The target is a Deinococcus protein containing a peptidase S24/S26A/S26B/S26C domain, and the sequence used here may cover just one domain of it. Its site combines the N-terminal segment, a patch of strands rich in aromatic residues, and a loop bearing an arginine.

Target sequence: MRINPIVEKLKSGQEVTFKPRGNSMVPLIYSGQEVTLEPLTDQHVLKEKMIVYVQVAGNVYLHLISAIEGTRYQISNNRGRANGWVGRDRIYGVLKT

Starting minibinder, 89 residues: DEEAEMEALLREAAERGVKPTVSVGDKIYKDVTFTVKGYNLSVFRPGEKKPLHRLDLDDLFFLDIDEKGILTLVAQNGVLHVPVSKLNR

This is the structural model for those sequences.
């Protein structure tokens, strides 16, 4: 039995495709829109406005990197609401464009 | 519509008392029940009126049924696994 199959696939090096619900990322992601995540690798250079699959304070989000300070990344929705700051080890995947 | 069918199975499982496995952070709860009212899914310990945890069905990442008939629901704040194969008998 898989605990979180999205996180498990990403950690195994696999892409994952699904249709997230919610409106906090409109118009970047509409509710029910098919999205594909690629696993985060050492080759990724994380930048502001990248959309990432990330754990912040026990919750998992598909949200924006809104600020970067050294090795820490601020995660925010597309409504201006910050979720918090995390290190790279909490970022599981990147939205594939 | 596959997603609508999976939601209907989820609601039926709740009504029939099918027991889920619920993951919240690093914790796994197996001796629990759940209800679905509108878009609110609530998880209860046995005999308790206050929910242990709540999920919002309008704010999900993933809803799928695997080959073993386990429905998996992934939300921001938890994961639910429901053996919906019992409803097909």

Nothing here is measured by experiment: structures and binding effects alike are predicted by computation.

At the start, binder E3 and E7 form salt bridges with target R21, which also hydrogen-bonds to the backbone of a binder loop. Binder F61 lies against target F18, Y53, V60 and Y61, while other binder strand residues cover target M1, R2, P5 and I6. Each new design is made from the best design so far and compared with it. Edits always refer to the binder.

Design 1, D58Q/L63W, changes two peripheral residues: both graze target R21, and D58 also grazes target G22. Computed binding goes down. The model cannot place the binder with confidence, so no new contacts are available to explain the loss.

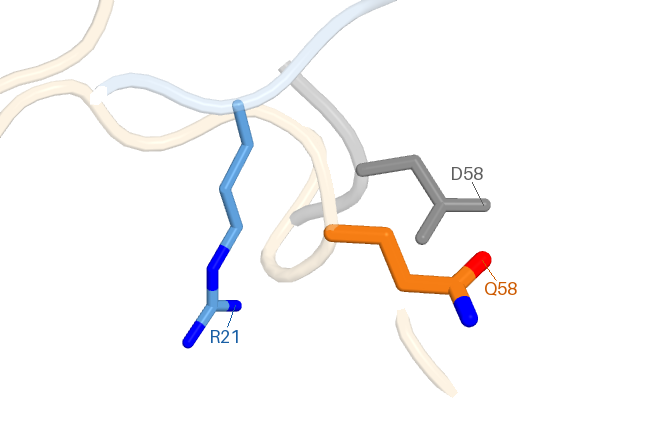
D58Q beside target R21, with the old side chain in gray, the new one in orange and the target in blue. In every panel, a dashed line is a polar contact in that particular model; the text goes by what most predictions agree on, which may be fewer bonds.

Design 2 is T72I/V74S/Q76W/H81F. Binder T72 and V74 rest on target P5, Q76 pairs its backbone with target V60 and touches target Y61, and H81 covers target M1 and R2. By the model, this design is less likely to bind. Its placement is uncertain, and no single edit can be blamed.

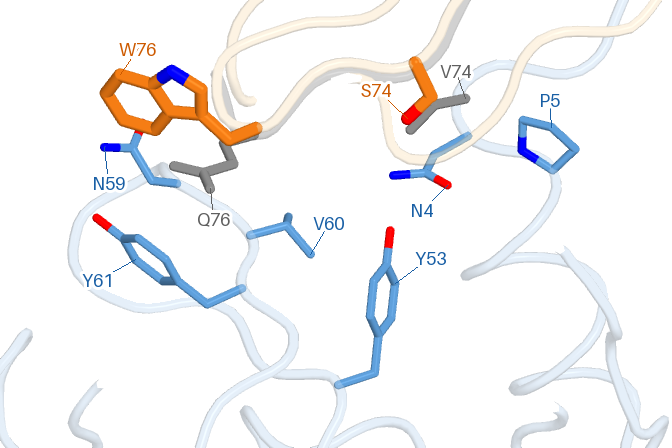
Q76W and V74S overlaid on the earlier pose, near target P5, V60 and Y61.

In design 3, F61L/Q76L puts leucine in place of the ring in the target's aromatic patch and the glutamine beside target V60. Computed binding falls, and no reliable pose emerges. Leucine may fit the patch less well than a flat ring, though Q76L could also be responsible.

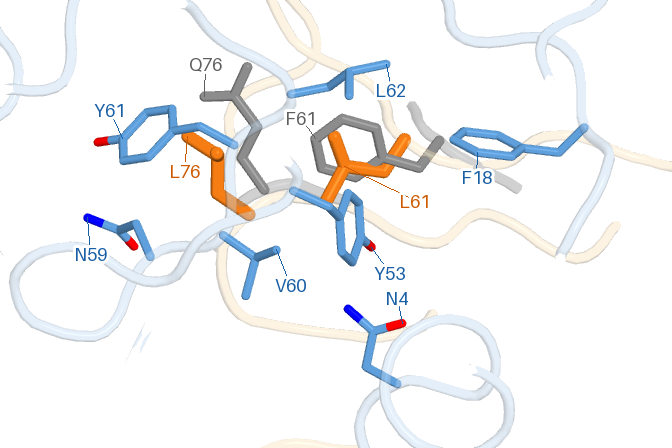
F61L and Q76L among target F18, Y53, V60 and Y61.

Design 4 carries L57S/L60K/V74P/N77Q. The backbones of binder L57 and L60 bond to target R21, V74 touches target P5, and N77 brushes target N59. The result is less likely to bind, by the model, and has no settled pose. Proline may disrupt its strand, and lysine may repel the target arginine.

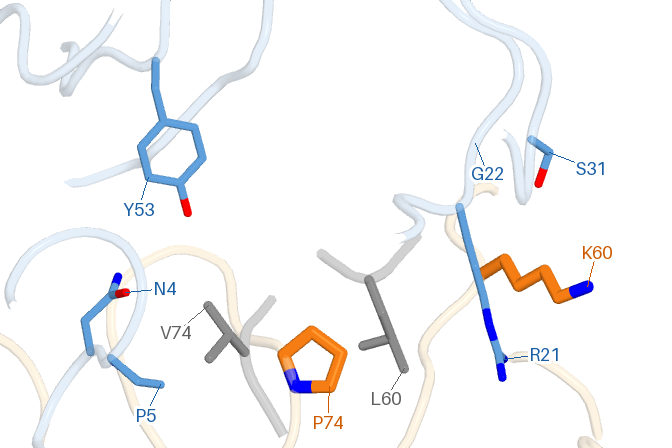
L60K and V74P overlaid on the earlier pose, near target R21, N4 and P5.

Design 5, F61L/L63W, pairs two earlier edits, one in the aromatic patch and one at the fringe of target R21. Computed binding goes down, again without a dependable pose. Neither edit has been tried alone, so their effects remain entangled.

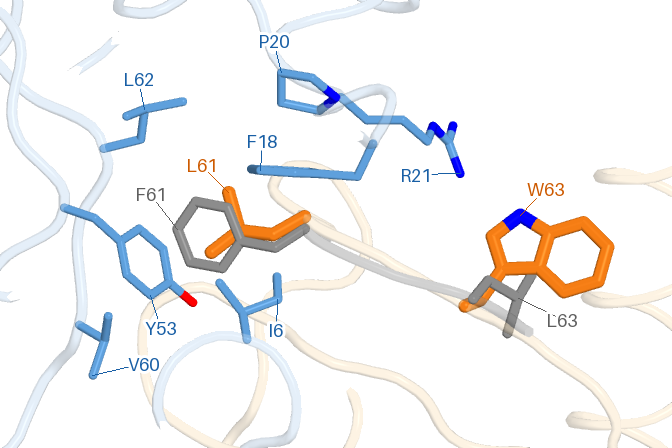
F61L and L63W with target F18, R21, Y53 and V60.

Design 6, D58F/F61W/L63D/Q76R, alters the two light contacts with target R21, the ring in the patch and the partner of target V60. The model rates it less likely to bind and cannot position it reliably. Tryptophan may be too bulky for the patch, but that is only one possible cause.

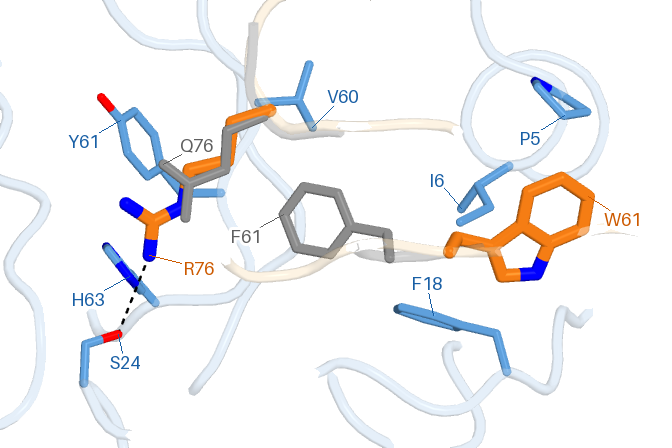
F61W and Q76R near target F18, V60 and Y61.

Design 7 is D58W/F62Y. Binder D58 skims the target's arginine loop, and F62 sits on target P5 and I6. Computed binding is about unchanged, so the starting design stays. Tyrosine keeps the same partners, tryptophan only skims the loop, and binder F61 gains contact with target P20. Either ring seems to suit position 62.

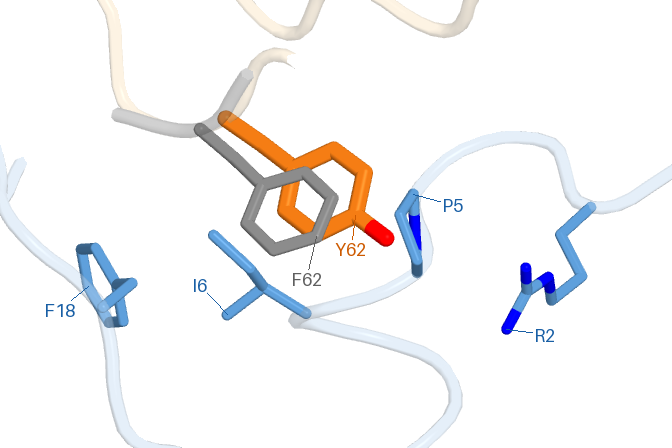
F62Y beside target P5 and I6.

Design 8, E7K/D58T, replaces two acids, the first salt-bridged to target R21 and the second just reaching it. Computed binding drops. The pose is uncertain, but exchanging negative charge for positive beside an arginine plausibly turns attraction into repulsion.

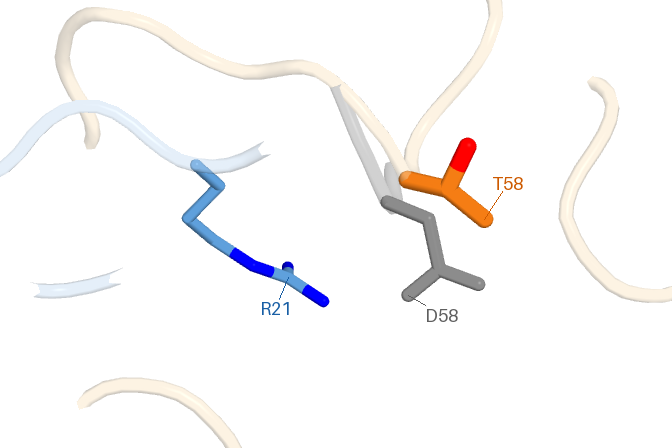
D58T next to target R21.

Design 9, F61H/H81D, changes the ring in the aromatic patch and the histidine lying on target M1 and R2. Computed binding goes up sharply, and this becomes the best design so far. Binder H61 still lies against target F18 and Y53 and now hydrogen-bonds to the latter, while D81 forms a salt bridge with target R2. Nearby, binder T72 leaves target P5 to bond with R2, V79 meets that same arginine, and I28 reaches target M1. Both edits give a polar target group a complementary partner, which probably explains the gain, although their shares cannot be separated.

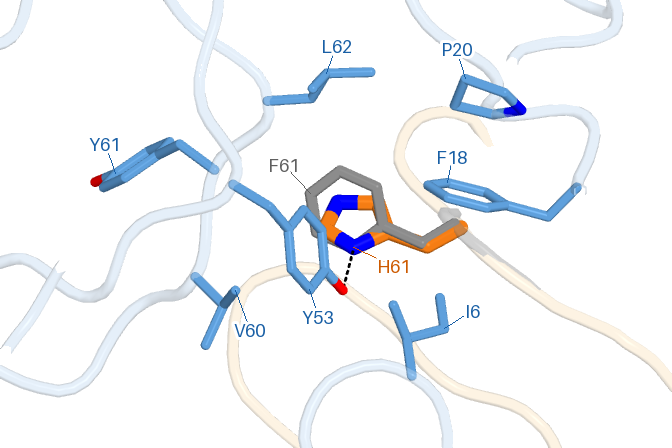
F61H among target F18, Y53, V60 and Y61.

Design 10 adds D58K/F62Y. At this stage binder D58 shares a backbone hydrogen bond with target G22, and F62 touches target P5. Computed binding holds roughly level, and the edits are set aside. Lysine keeps the bond, which needs no particular side chain. Tyrosine adds target I6 and binder V74 reaches target N4, to little apparent effect.

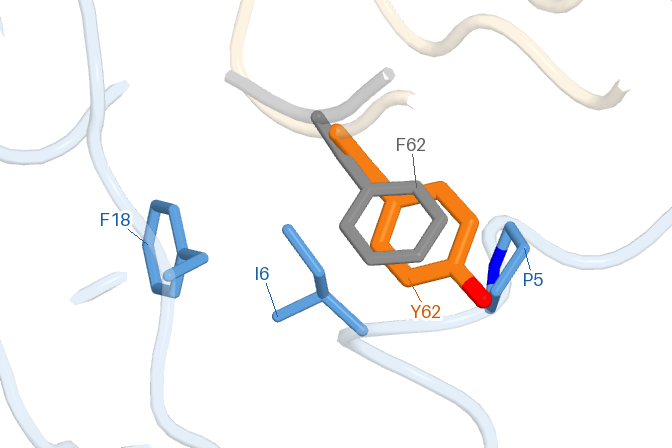
F62Y with target P5, I6 and F18.

In design 11, L60A/D81A trims the leucine lying against target R21 and the aspartate paired with target R2. By the model, it is far less likely to bind. No trustworthy pose remains, perhaps because side-chain support is withdrawn from both arginines at once.

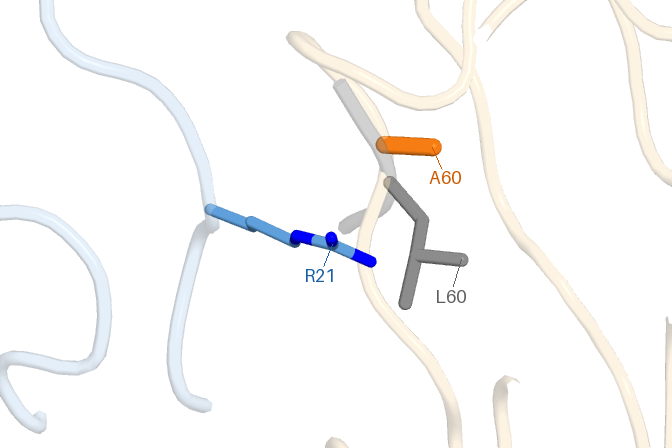
L60A beside target R21.

Design 12 is Y39F/H61A. Binder Y39 has no lasting target contact, whereas H61 engages target F18 and Y53. Computed binding falls steeply. Alanine loses those partners and makes a backbone bond with target R21, F39 grazes target N23, and the binder loop trades several contacts at target R21 and G22 for bonds to N23. Removing the ring probably empties the patch and unsettles the adjoining loop.

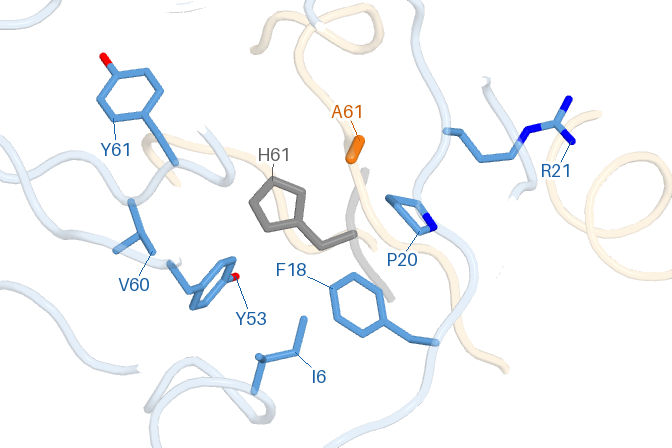
H61A near target F18, R21 and Y53.

Design 13, E3P/E7R/L60N/Q76N, replaces both acids and the leucine around target R21, along with the glutamine paired with target V60. The design is much less likely to bind, by the model. The binder shifts: both salt bridges vanish, N60 turns to target L62 and H63, and H61 loses its bond to target Y53. Binder N76 keeps its partners, so the damage likely begins around the arginine.

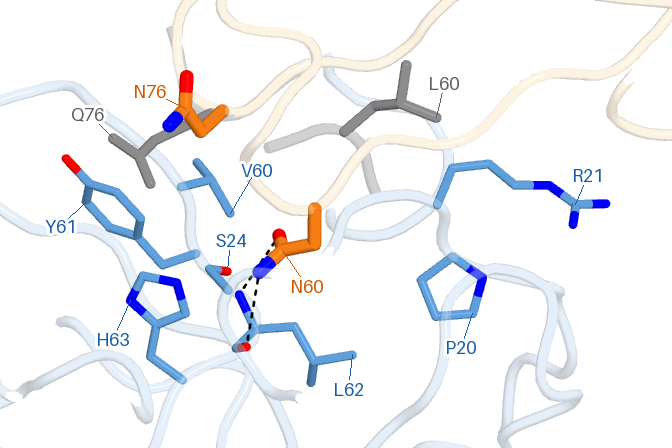
L60N and Q76N near target R21, V60, L62 and H63, with the old binder overlaid on the new pose.

Design 14 is M6R/L41I/D58K/F62Y. Binder M6 and L41 make no consistent target contact, D58 bonds to target G22 through its backbone, and F62 rests on target P5. Computed binding rises greatly, and all four edits are carried forward. K58 keeps the backbone bond and Y62 adds target I6, while binder H61, V74 and T72 gain target V60, N4 and P5, respectively. Since D58K/F62Y alone changed little, M6R or L41I seems to be needed. Neither new residue steadily touches the target, so an indirect effect on the binder's fold is possible, but the contacts do not settle it.

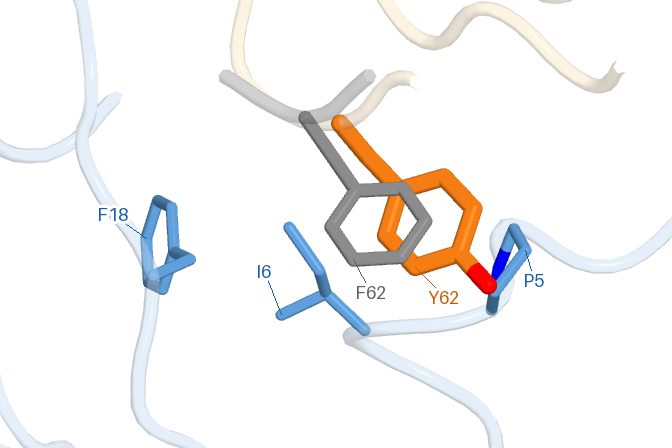
F62Y alongside target P5, I6 and F18.

Design 15 carries E3L/E7M/I28L/D59S. Binder E3 and E7 are salt-bridged to target R21, D59 brushes it, and I28 covers target M1 and R2. Computed binding goes down a long way. The bridges disappear, as does binder L57's bond to R21, and L28 only grazes target R2. Hydrophobic side chains apparently cannot stand in for the charge pairing.

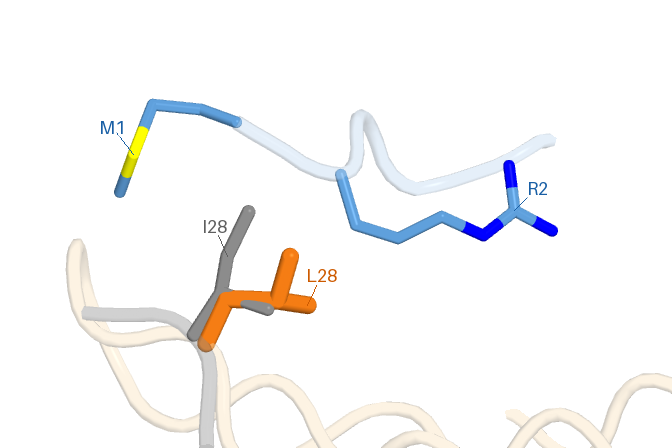
I28L beside target M1 and R2.

Design 16, K58Y/L60A/H61Y/Y62F, edits residues that meet, in order, target G22, R21, the aromatic patch, and P5 with I6. The model finds it far less likely to bind. The tyrosine at 58 bonds to target N23, while A60 and F62 scarcely reach target R21. The tyrosine at 61 touches target I6 and F18 but has no bond to Y53, suggesting that it cannot reproduce histidine's geometry.

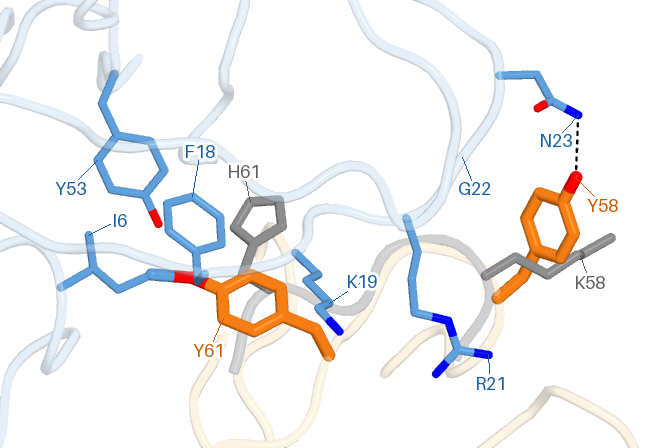
H61Y and K58Y with target I6, F18, N23 and Y53.

In design 17, H61V/V79Y replaces the histidine bonded to target Y53 and the valine against target R2. Computed binding drops sharply, leaving no credible pose. Valine offers neither a ring nor a side-chain hydrogen bond, and tyrosine might crowd the arginine.

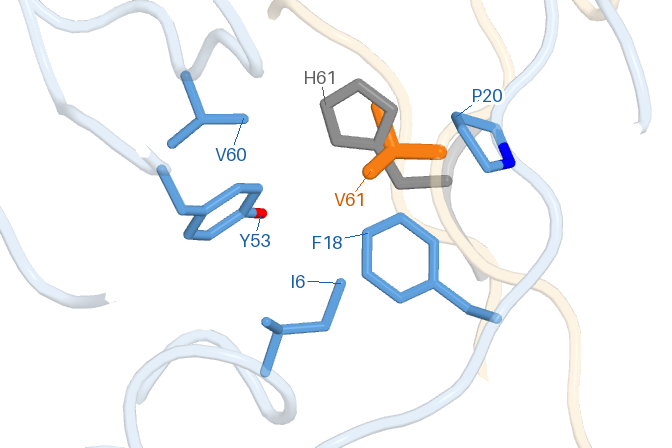
H61V among target F18, Y53 and V60.

Design 18 is T72V/Q76D. Binder T72 bonds to target R2 and touches P5, while Q76 pairs with the backbone of target V60 and lies against N59 and Y61. Computed binding goes up, making this the best design so far. V72 keeps only target P5, and D76 retains target V60 and Y61. A nonpolar valine may suit the proline better, but no new contact explains the gain or singles out either edit.

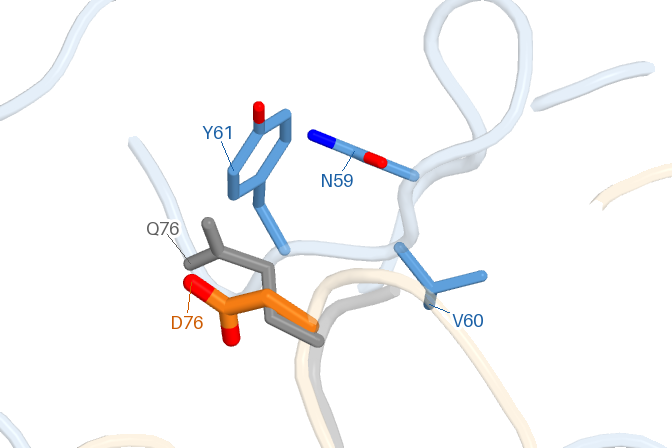
Q76D beside target N59, V60 and Y61.

Design 19, D59E/V72L, lengthens the acid that brushes target R21 and the valine on target P5. By the model, the result is far less likely to bind. E59 stays peripheral and L72 still meets target P5, now joined by binder V74, but binder S23 and V79 lose target R2. The larger leucine may wedge the binder away from that arginine.

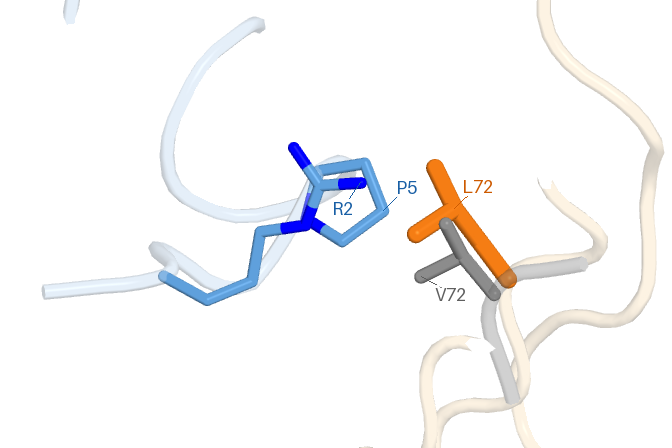
V72L near target R2 and P5.

The overall best is design 18, which carries M6R/L41I/D58K/F61H/F62Y/T72V/Q76D/H81D. Its computed binding is far above that of the start, and its interface is predicted with confidence.

Final sequence: DEEAEREALLREAAERGVKPTVSVGDKIYKDVTFTVKGYNISVFRPGEKKPLHRLDLKDLHYLDIDEKGILVLVADNGVLDVPVSKLNR

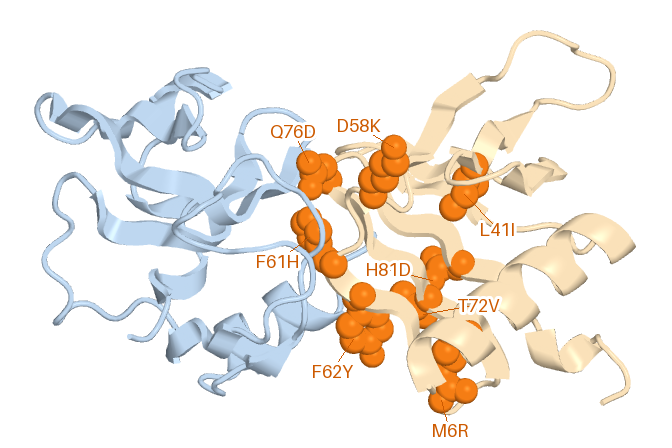
The final complex, with the target in pale blue, the binder in pale orange and side chains that differ from the start as orange spheres.

The predictions favor a binder that holds both target arginines and occupies the aromatic patch. For target R21, that means acids at binder positions 3 and 7, leucine at 60, and a loop whose backbone bonds to target R21 and G22. For target R2, it means aspartate at 81, supported by S23 and V79. Histidine at 61 gives the patch a compact ring that can hydrogen-bond to target Y53. An aromatic residue at 62 and a small one at 72 cover target P5 and I6, while position 76 keeps its backbone paired with target V60.

Designs fare worse in the model when they remove or reverse those acids, shorten L60, enlarge position 72, or put an aliphatic residue or a larger ring at 61. Because every design changes several residues, these preferences are inferences from combinations of edits.